Client: The target is a HORMA domain-containing protein from Agaricomycetes, possibly just one domain of it. Where does my 66-residue minibinder sit on it?

Target: MADSDAESPLTYARQSTLNSTLQIPSKIVIETVTGITEFIEVAIHTILYVRQVYPPDLFIRRKKFDTPVFQSRHPALNEYISGAVKALEDELLLGVVDKVVVVIKNKEQVALERFIFSVQQMIQVEPYDKESKVENAISPKSLGQYFRSFLIKLSMIESQLGQLDPDDDVSFAILLELKDDKAPSASQKSDPPPWIPAEAQHTTSGASDEAELHLIRAVNTGIINLSLAVQESEEKLNPARDAKDPKGKGPAK

Starting binder: GKVYEAYDAEPNLSVYLFLENYNKVRRRAERKVKDPARRRALLIGALLFLAEQPASDPEAVFEKFA

Predicted structure:
């Protein structure tokens, strides 16, 4: 008698609760996500520099991942980027992120370019699996070498892209696309929320089929596959007749 | 999936004011300061000042660095 499973309501209920609301990632997943988060922050600053969303003199040269990069010296810009990246890390640890997108947009809020970080988690390491061998996982040193290669390629992308009009007063946004209609875990509980719904025109699914896509780099870390591409929107490639009156606007009157 | 935008009202507003006011100074400097070296020096000073004081009046900032 009493040798039943009465001991373990916690044991039996634990799986569904932990799998849906409280999942503790392994150390190697945490290290990989932390590295990707640091890389994405550096990449955002690099994008803003390379595309001159802000004047070049706003940036200071630094060394990250054994390569020269440029980082903004603007305190509020840096706080905004760091806050977004911190909130992104939380969602990456939960495994719900599909894409992170840096959108460059004009003063009418029309998307011109999308820098798309696509995230694919390859291995789910269960907390209880003591025999888990993530033998192909990239060491921290090797991970940094992959990030270096992303940054080098990113710094060279300008020659493949059309110019941005300096009179457009461009700005940027950081977007998070989640898997399977998930919502960000933190946005319902914070004031202000770290994530708010994005405008459809800024999303990757809102892009026209006429957009052009340029792959920058892809890497497999053994835990998470990461790729980076830049998309030039149709609106950039075929500007509307509003801000620029090309030669074809003859009989508009 | 669903798509979200990063939001932080205080830093976001500060960044917006910075860019708006810097562009006002830049446009005025392009009209009024013809020497490229002097214009560049003015704009670097205005840029760094507005990064710290983004709500500053762009006319006053232009005069400060002109």
């Amino acid at each position: 008698m009493a040798d039943s499973d009465a001991e373990s309501p916690l044991t039996y209920a634990r799986q569904s609760t932990l799998n849906s609301t409280l999942q503790i990632p392994s150390k190697i997943v945490i290290e990989t996500v932390t590295g990707i988060t640091e890389f994405i922050e550096v990449a955002i600053h690099t994008i803003l520099y390379v595309r001159q969303v802000y004047p070049p003199d706003l940036f200071i040269r630094r060394k990250k991942f054994d390569t020269p990069v440029f980082q903004s010296r603007h305190p509020a810009l840096n706080e905004y980027i760091s806050g977004a990246v911190k909130a992104l890390e939380d969602e990456l640890l939960l495994g719900v992120v599909d894409k992170v997108v840096v959108v460059i947009k004009n003063k009418e809020q029309v998307a011109l370019e999308r820098f798309i970080f696509s995230v694919q988690q390859m291995i789910q390491v269960e907390p209880y699996d003591k025999e888990s061998k993530v033998e192909n996982a990239i060491s921290p040193k090797s991970l940094g070498q992959y990030f270096r290669s992303f940054l080098i390629k990113l710094s060279m992308i300008e020659s493949q892209l059309g110019q941005l009009d300096p009179d457009d007063d461009v700005s940027f946004a950081i977007l998070l696309e989640l898997k399977d209609d998930k919502a960000p875990s933190a946005s319902q509980k914070s004031d202000p929320p770290p994530w708010i719904p994005a405008e459809a025109q800024h999303t990757t699914s809102g892009a026209s089929d006429e957009a052009e896509l340029h792959l920058i780099r892809a890497v497999n870390t053994g835990i998470i596959n990461l790729s980076l591409a830049v998309q030039e929107s149709e609106e950039k490639l075929n500007p509307a007749r509003d801000a620029k009156d090309p030669k074809g606007k003859g009989p508009a009157k | 999936g669903k798509v979200y935008e990063a939001y932080d009202a205080e830093p976001n507003l500060s960044v917006y004011l910075f860019l708006e006011n810097y562009n006002k100074v830049r446009r005025r400097a392009e009209r009024k300061v013809k020497d490229p070296a002097r214009r560049r020096a003015l704009l670097i000073g205005a840029l760094l000042f507005l990064a710290e004081q983004p709500a500053s009046d762009p006319e006053a900032v232009f005069e400060k660095f002109a």

Consultant: The site combines target strands, which pair with the binder's first strand, and a neighboring surface of helices and loops, which meets two binder helices. All structures and binding effects here are computed rather than measured, so they may be mistaken. Each variant is compared with the parent, meaning the best design so far.

Client: What does N23S do in the binder's first helix?

Consultant: It is predicted to impair binding, so the starting design remains the parent. Binder N23 hydrogen-bonds to target D169, and serine may be too short to reach that loop. The variant cannot be placed reliably on the target, however, so this explanation is tentative.

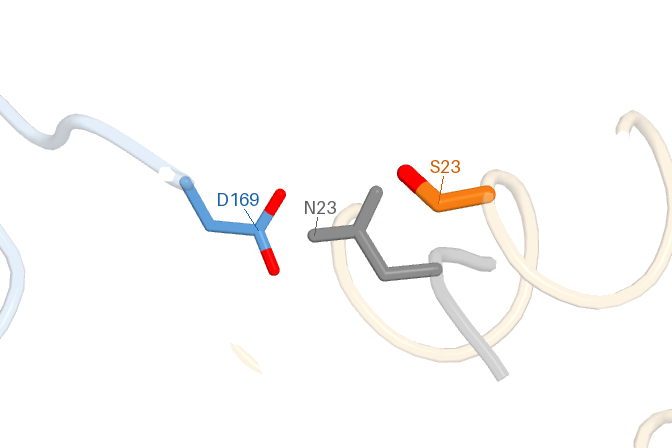
N23S beside target D169, with the old side chain in gray, the new one in orange and the target in blue. In every panel, a dashed line is a polar contact in that particular model; the text counts only contacts that most of the models share.

Client: And L48W, in the second helix?

Consultant: This variant outperforms the parent in silico and takes its place. Leucine rests against target R73, while tryptophan reaches both R73 and L58. Its broad ring probably covers more of the surface they form. Elsewhere, binder N12 gains contact with target Y80, and binder I44 loses contact with target D57.

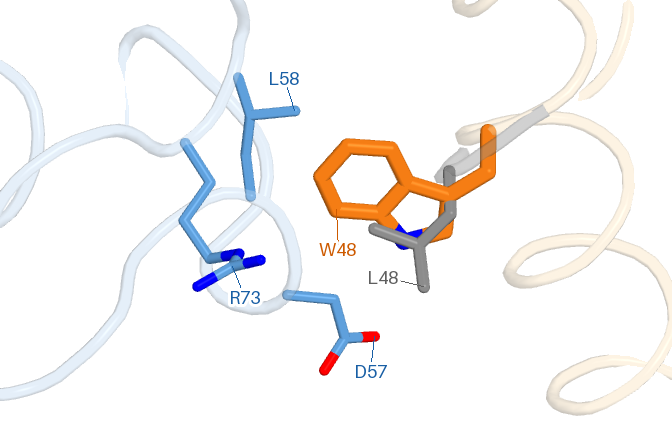
L48W with target D57, L58 and R73.

Client: How does V3T fare in the binder's strand?

Consultant: Predicted binding is about the same, and V3 stays. Threonine keeps the backbone hydrogen bond to target A198 and the packing against L175, A198 and T203, losing only the contact with E177. It has nearly the same branched shape as valine, which may be why its hydroxyl is tolerated.

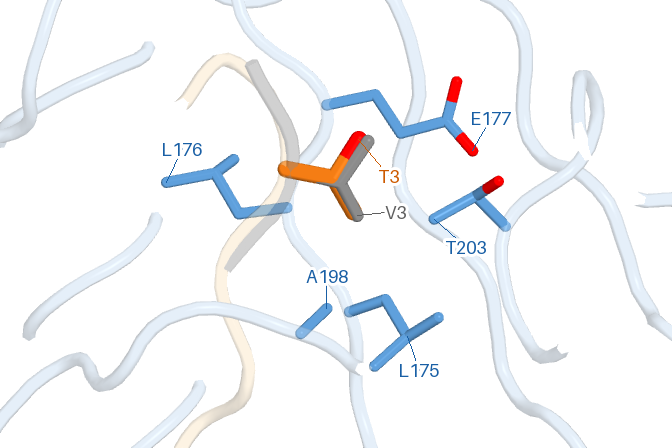
V3T among target L175, E177, A198 and T203.

Client: What about A6Y, further along that strand?

Consultant: A6Y is predicted to strengthen binding and is carried forward. Alanine touches target Y80, A84 and W195, while its backbone hydrogen-bonds to Y80 and I174. Tyrosine keeps all of this and extends to G83, A87 and P194. The ring appears to fill space that alanine leaves open between a target helix and the segment around W195. Binder D8 also comes to rest against target Y80.

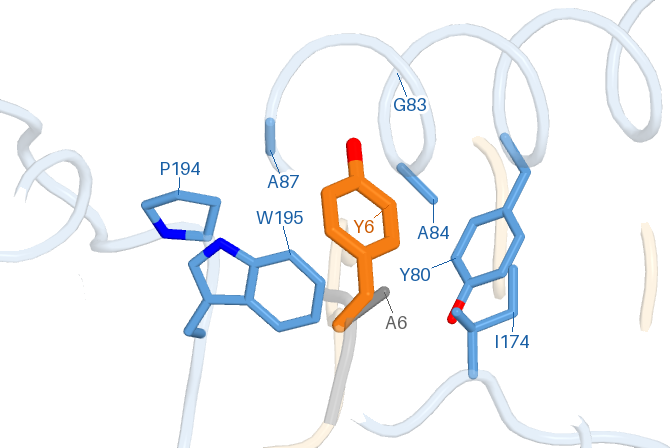
A6Y with target Y80, G83, A84, A87, I174, P194 and W195.

Client: What happens with E5D+W48S?

Consultant: That variant is expected to be a much weaker binder, and neither edit is kept. At binder position 5, the shorter aspartate retains the backbone bond to target I196 and packing on L175 and A198, but loses A173. At position 48, serine trades tryptophan's packing on target L58 and R73 for a hydrogen bond to R73. Binder A51 also settles against target H74. Losing the large ring is a plausible cause, but the edits come together, so neither can be assigned the blame.

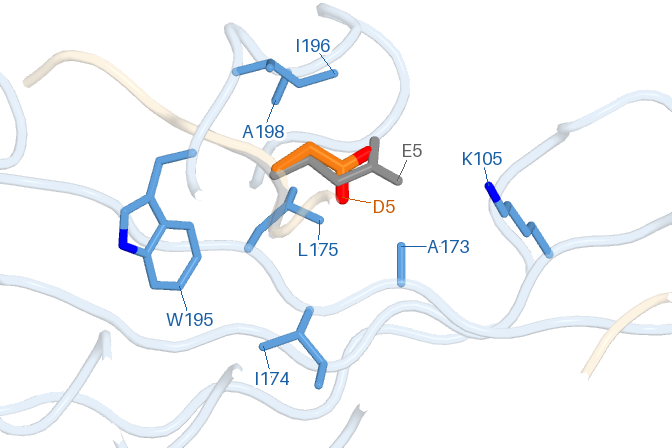
The E5D edit with target A173, L175, I196 and A198.

Client: What is the effect of R40K in the second helix?

Consultant: It performs about as well as the parent in silico, so R40 remains. Arginine and lysine both form a salt bridge with target D57, which suggests that either positive group can serve here.

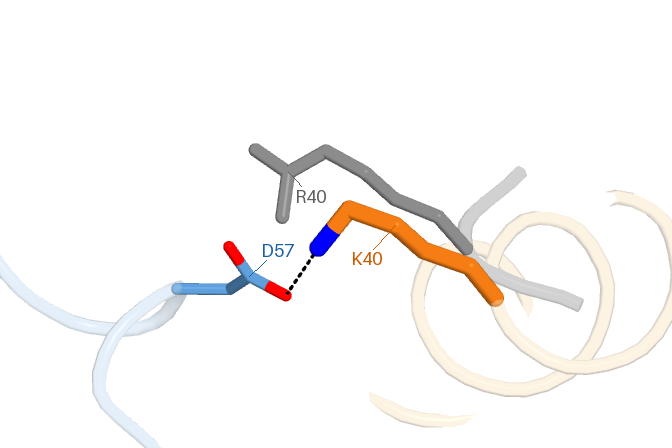
R40K beside target D57.

Client: Back at position 3, how does V3I compare?

Consultant: V3I underperforms in silico and is dropped. Isoleucine touches the same target residues as valine, L175, E177, A198 and T203, and keeps the backbone bond. Its neighbors even gain contacts: binder Y4 with target P197 and the K182 backbone, and binder E5 with target H202. The contacts do not explain the result. Since threonine is tolerated, the position may simply prefer a side chain of valine's size.

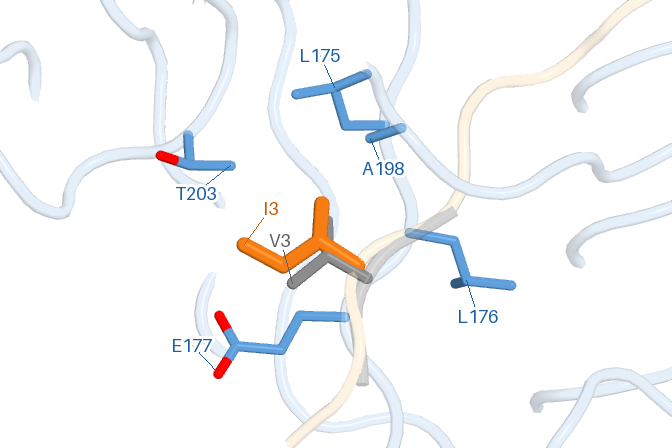
V3I among target L175, E177, A198 and T203.

Client: And L47F, in the second helix?

Consultant: It is predicted to weaken binding sharply, so L47 stays. Leucine nestles against target P55, D57 and L58. With phenylalanine, the model yields no trustworthy arrangement of the complex, so its contacts are unknown. A larger, rigid ring may not fit where leucine does, but that is only an inference.

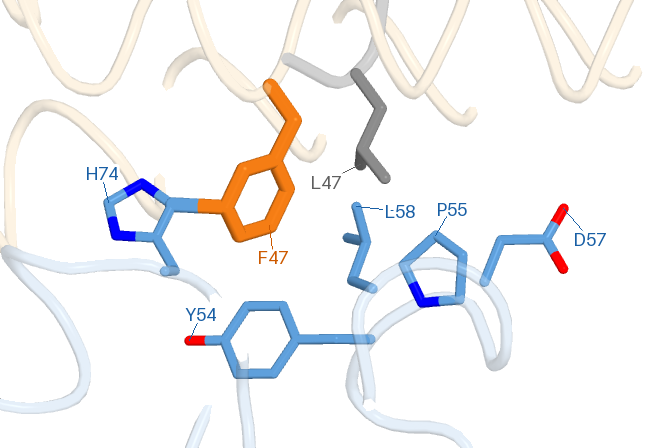
L47F with target Y54, P55, D57, L58 and H74.

Client: What does A51V do, one helical turn along?

Consultant: The edit is predicted to improve binding, and this variant becomes the parent. Alanine only grazes target H74, whereas valine packs against it. The two extra methyl groups probably close a small gap beside the histidine ring.

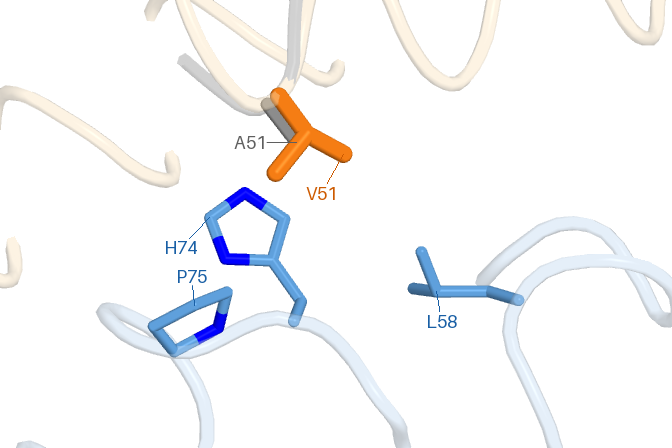
A51V near target L58, H74 and P75.

Client: How about V15L in the first helix?

Consultant: Expected binding is essentially unchanged, and the parent keeps V15. Both side chains touch target A76 and L77, but leucine gives up Y54 and reaches Y80, while binder F18 picks up contact with target Y54. This looks like a redistribution of hydrophobic packing with little net gain.

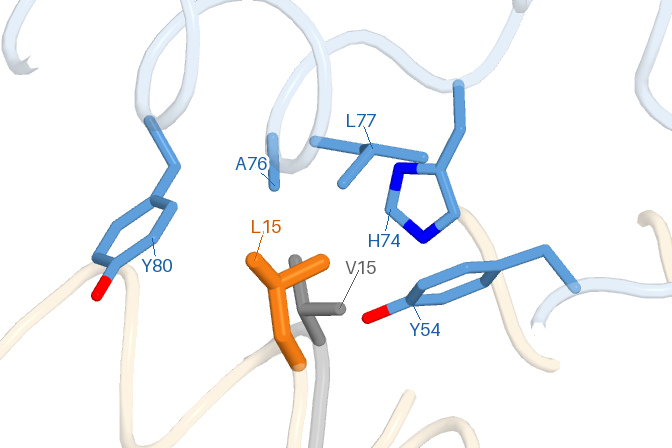
V15L with target Y54, A76, L77 and Y80.

Client: And the combination P11K+V15L?

Consultant: The pair outperforms the parent in silico, and both edits are carried forward. Like proline, lysine lies against target E79 and Y80, but it adds a salt bridge to E79. Binder L15 and F18 rearrange their contacts as before. In addition, binder N12 hydrogen-bonds to target Y80, and binder L19 touches target S171. Because V15L alone makes little difference, the gain probably comes from P11K and its charge pairing, although it could depend on having L15 nearby.

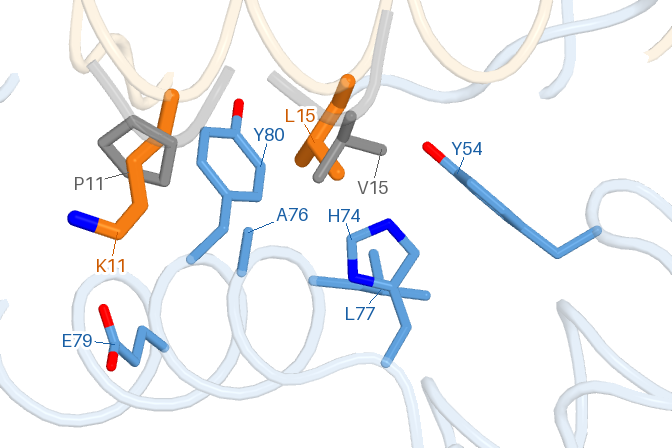
P11K+V15L with target Y54, A76, L77, E79 and Y80.

Client: What comes of F18N in the same helix?

Consultant: A weaker binder is expected, so F18 is retained. Phenylalanine spans target Y54, L58 and H74, whereas asparagine offers just a hydrogen bond to H74. Binder D8 also loses its contact with target Y80, as does binder L19 with target S171. A small polar group apparently cannot replace a ring covering this largely nonpolar patch.

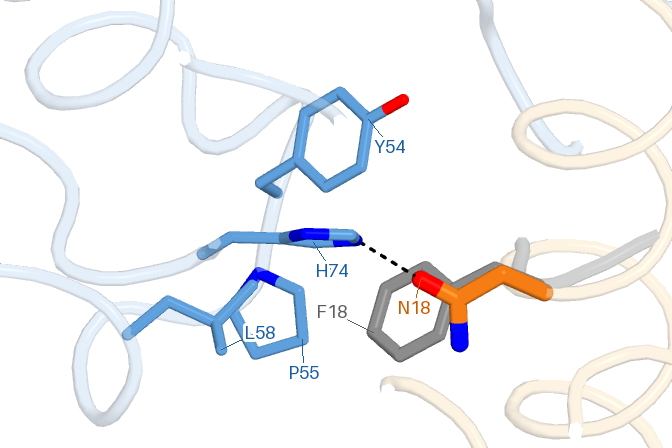
F18N among target Y54, P55, L58 and H74.

Client: Returning to the strand, what does Y4F do?

Consultant: It comes out level with the parent in silico, and Y4 stays. Phenylalanine preserves the backbone bond to target L176 and the packing against L178, A183, P184, W195 and I196. The tyrosine hydroxyl therefore seems dispensable.

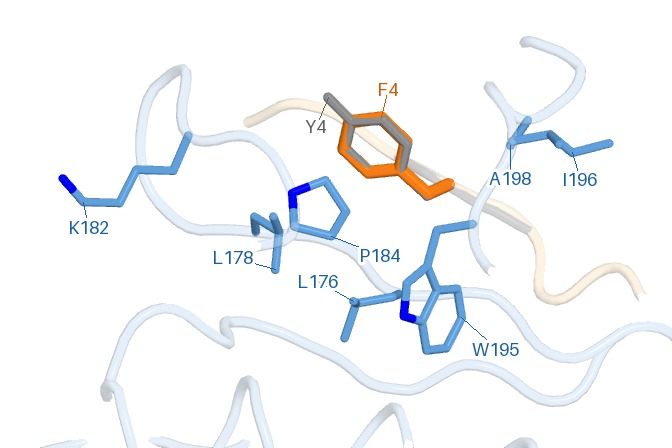
Y4F with target L176, L178, P184, W195 and I196.

Client: And E5M, next door?

Consultant: No appreciable change in binding is predicted, so the parent keeps E5. Methionine retains glutamate's contacts with target A173, L175 and A198 and its backbone bond to I196, and adds packing against I196. Binder R26 also gains a hydrogen bond to the backbone of target P166. These additions bring no clear benefit, and the negative charge at position 5 appears unnecessary.

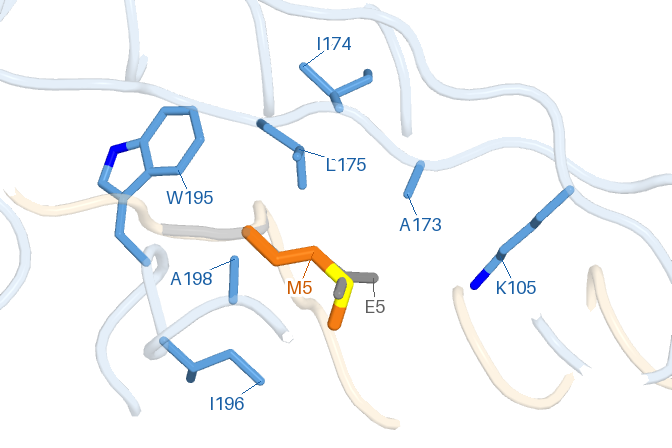
E5M with target A173, L175, I196 and A198.

Client: How does Y4V compare?

Consultant: This variant is expected to bind about as well as the parent, which stays unchanged. Valine keeps the backbone bond to target L176 and still touches P184, W195 and I196, while exchanging packing on L178 and A183 for L176. Binder K2 loses contact with target D181, and binder R26 bonds to the target P166 backbone. Taken with Y4F, this suggests that strand pairing and some hydrophobic cover suffice here, even without a ring.

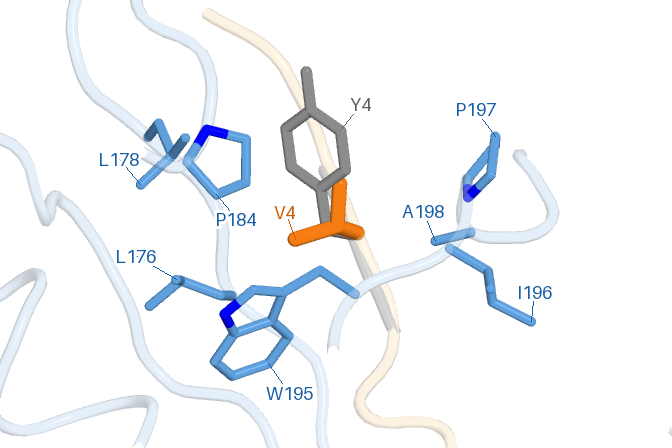
Y4V with target L176, L178, P184, W195 and I196.

Client: Which design is best overall?

Consultant: The one carrying A6Y+P11K+V15L+L48W+A51V. It is expected to be a far stronger binder than the starting design, and its interface is modelled with confidence.

Its sequence is: GKVYEYYDAEKNLSLYLFLENYNKVRRRAERKVKDPARRRALLIGALWFLVEQPASDPEAVFEKFA

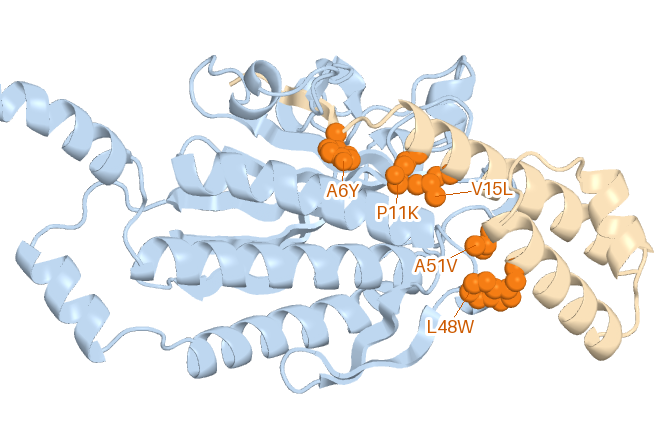
The whole final complex, with the target in pale blue, the binder in pale orange and the side chains that differ from the start as orange spheres.

Client: So what does this target want from a binder?

Consultant: The predictions favor a binder segment, positions 2 to 7, whose backbone pairs with target I174, L176 and L178 on one side and P194, I196 and A198 on the other. Within it, position 6 benefits from a large aromatic side chain reaching toward target A87 and P194. Position 3 suits compact valine or threonine. Position 4 accepts tyrosine, phenylalanine or valine, and position 5 glutamate or methionine.

On the binder's helices, they favor hydrophobic cover over the patch around target L58 and H74: a phenyl ring at 18, leucine at 47, tryptophan at 48 and valine at 51. Nearby, position 15 takes valine or leucine. Around that core, positive side chains meet the target's acids, with binder K11 facing E79, R27 facing D169, and arginine or lysine at 40 facing D57. Asparagine is preferred to serine at 23, although in the final model it touches target D169 without a hydrogen bond.

The predictions argue against extra bulk at 3 or 47, a small polar residue at 18, and the E5D+W48S combination. Larger side chains seem to help where there is room to fill, but added contacts alone do not guarantee stronger predicted binding.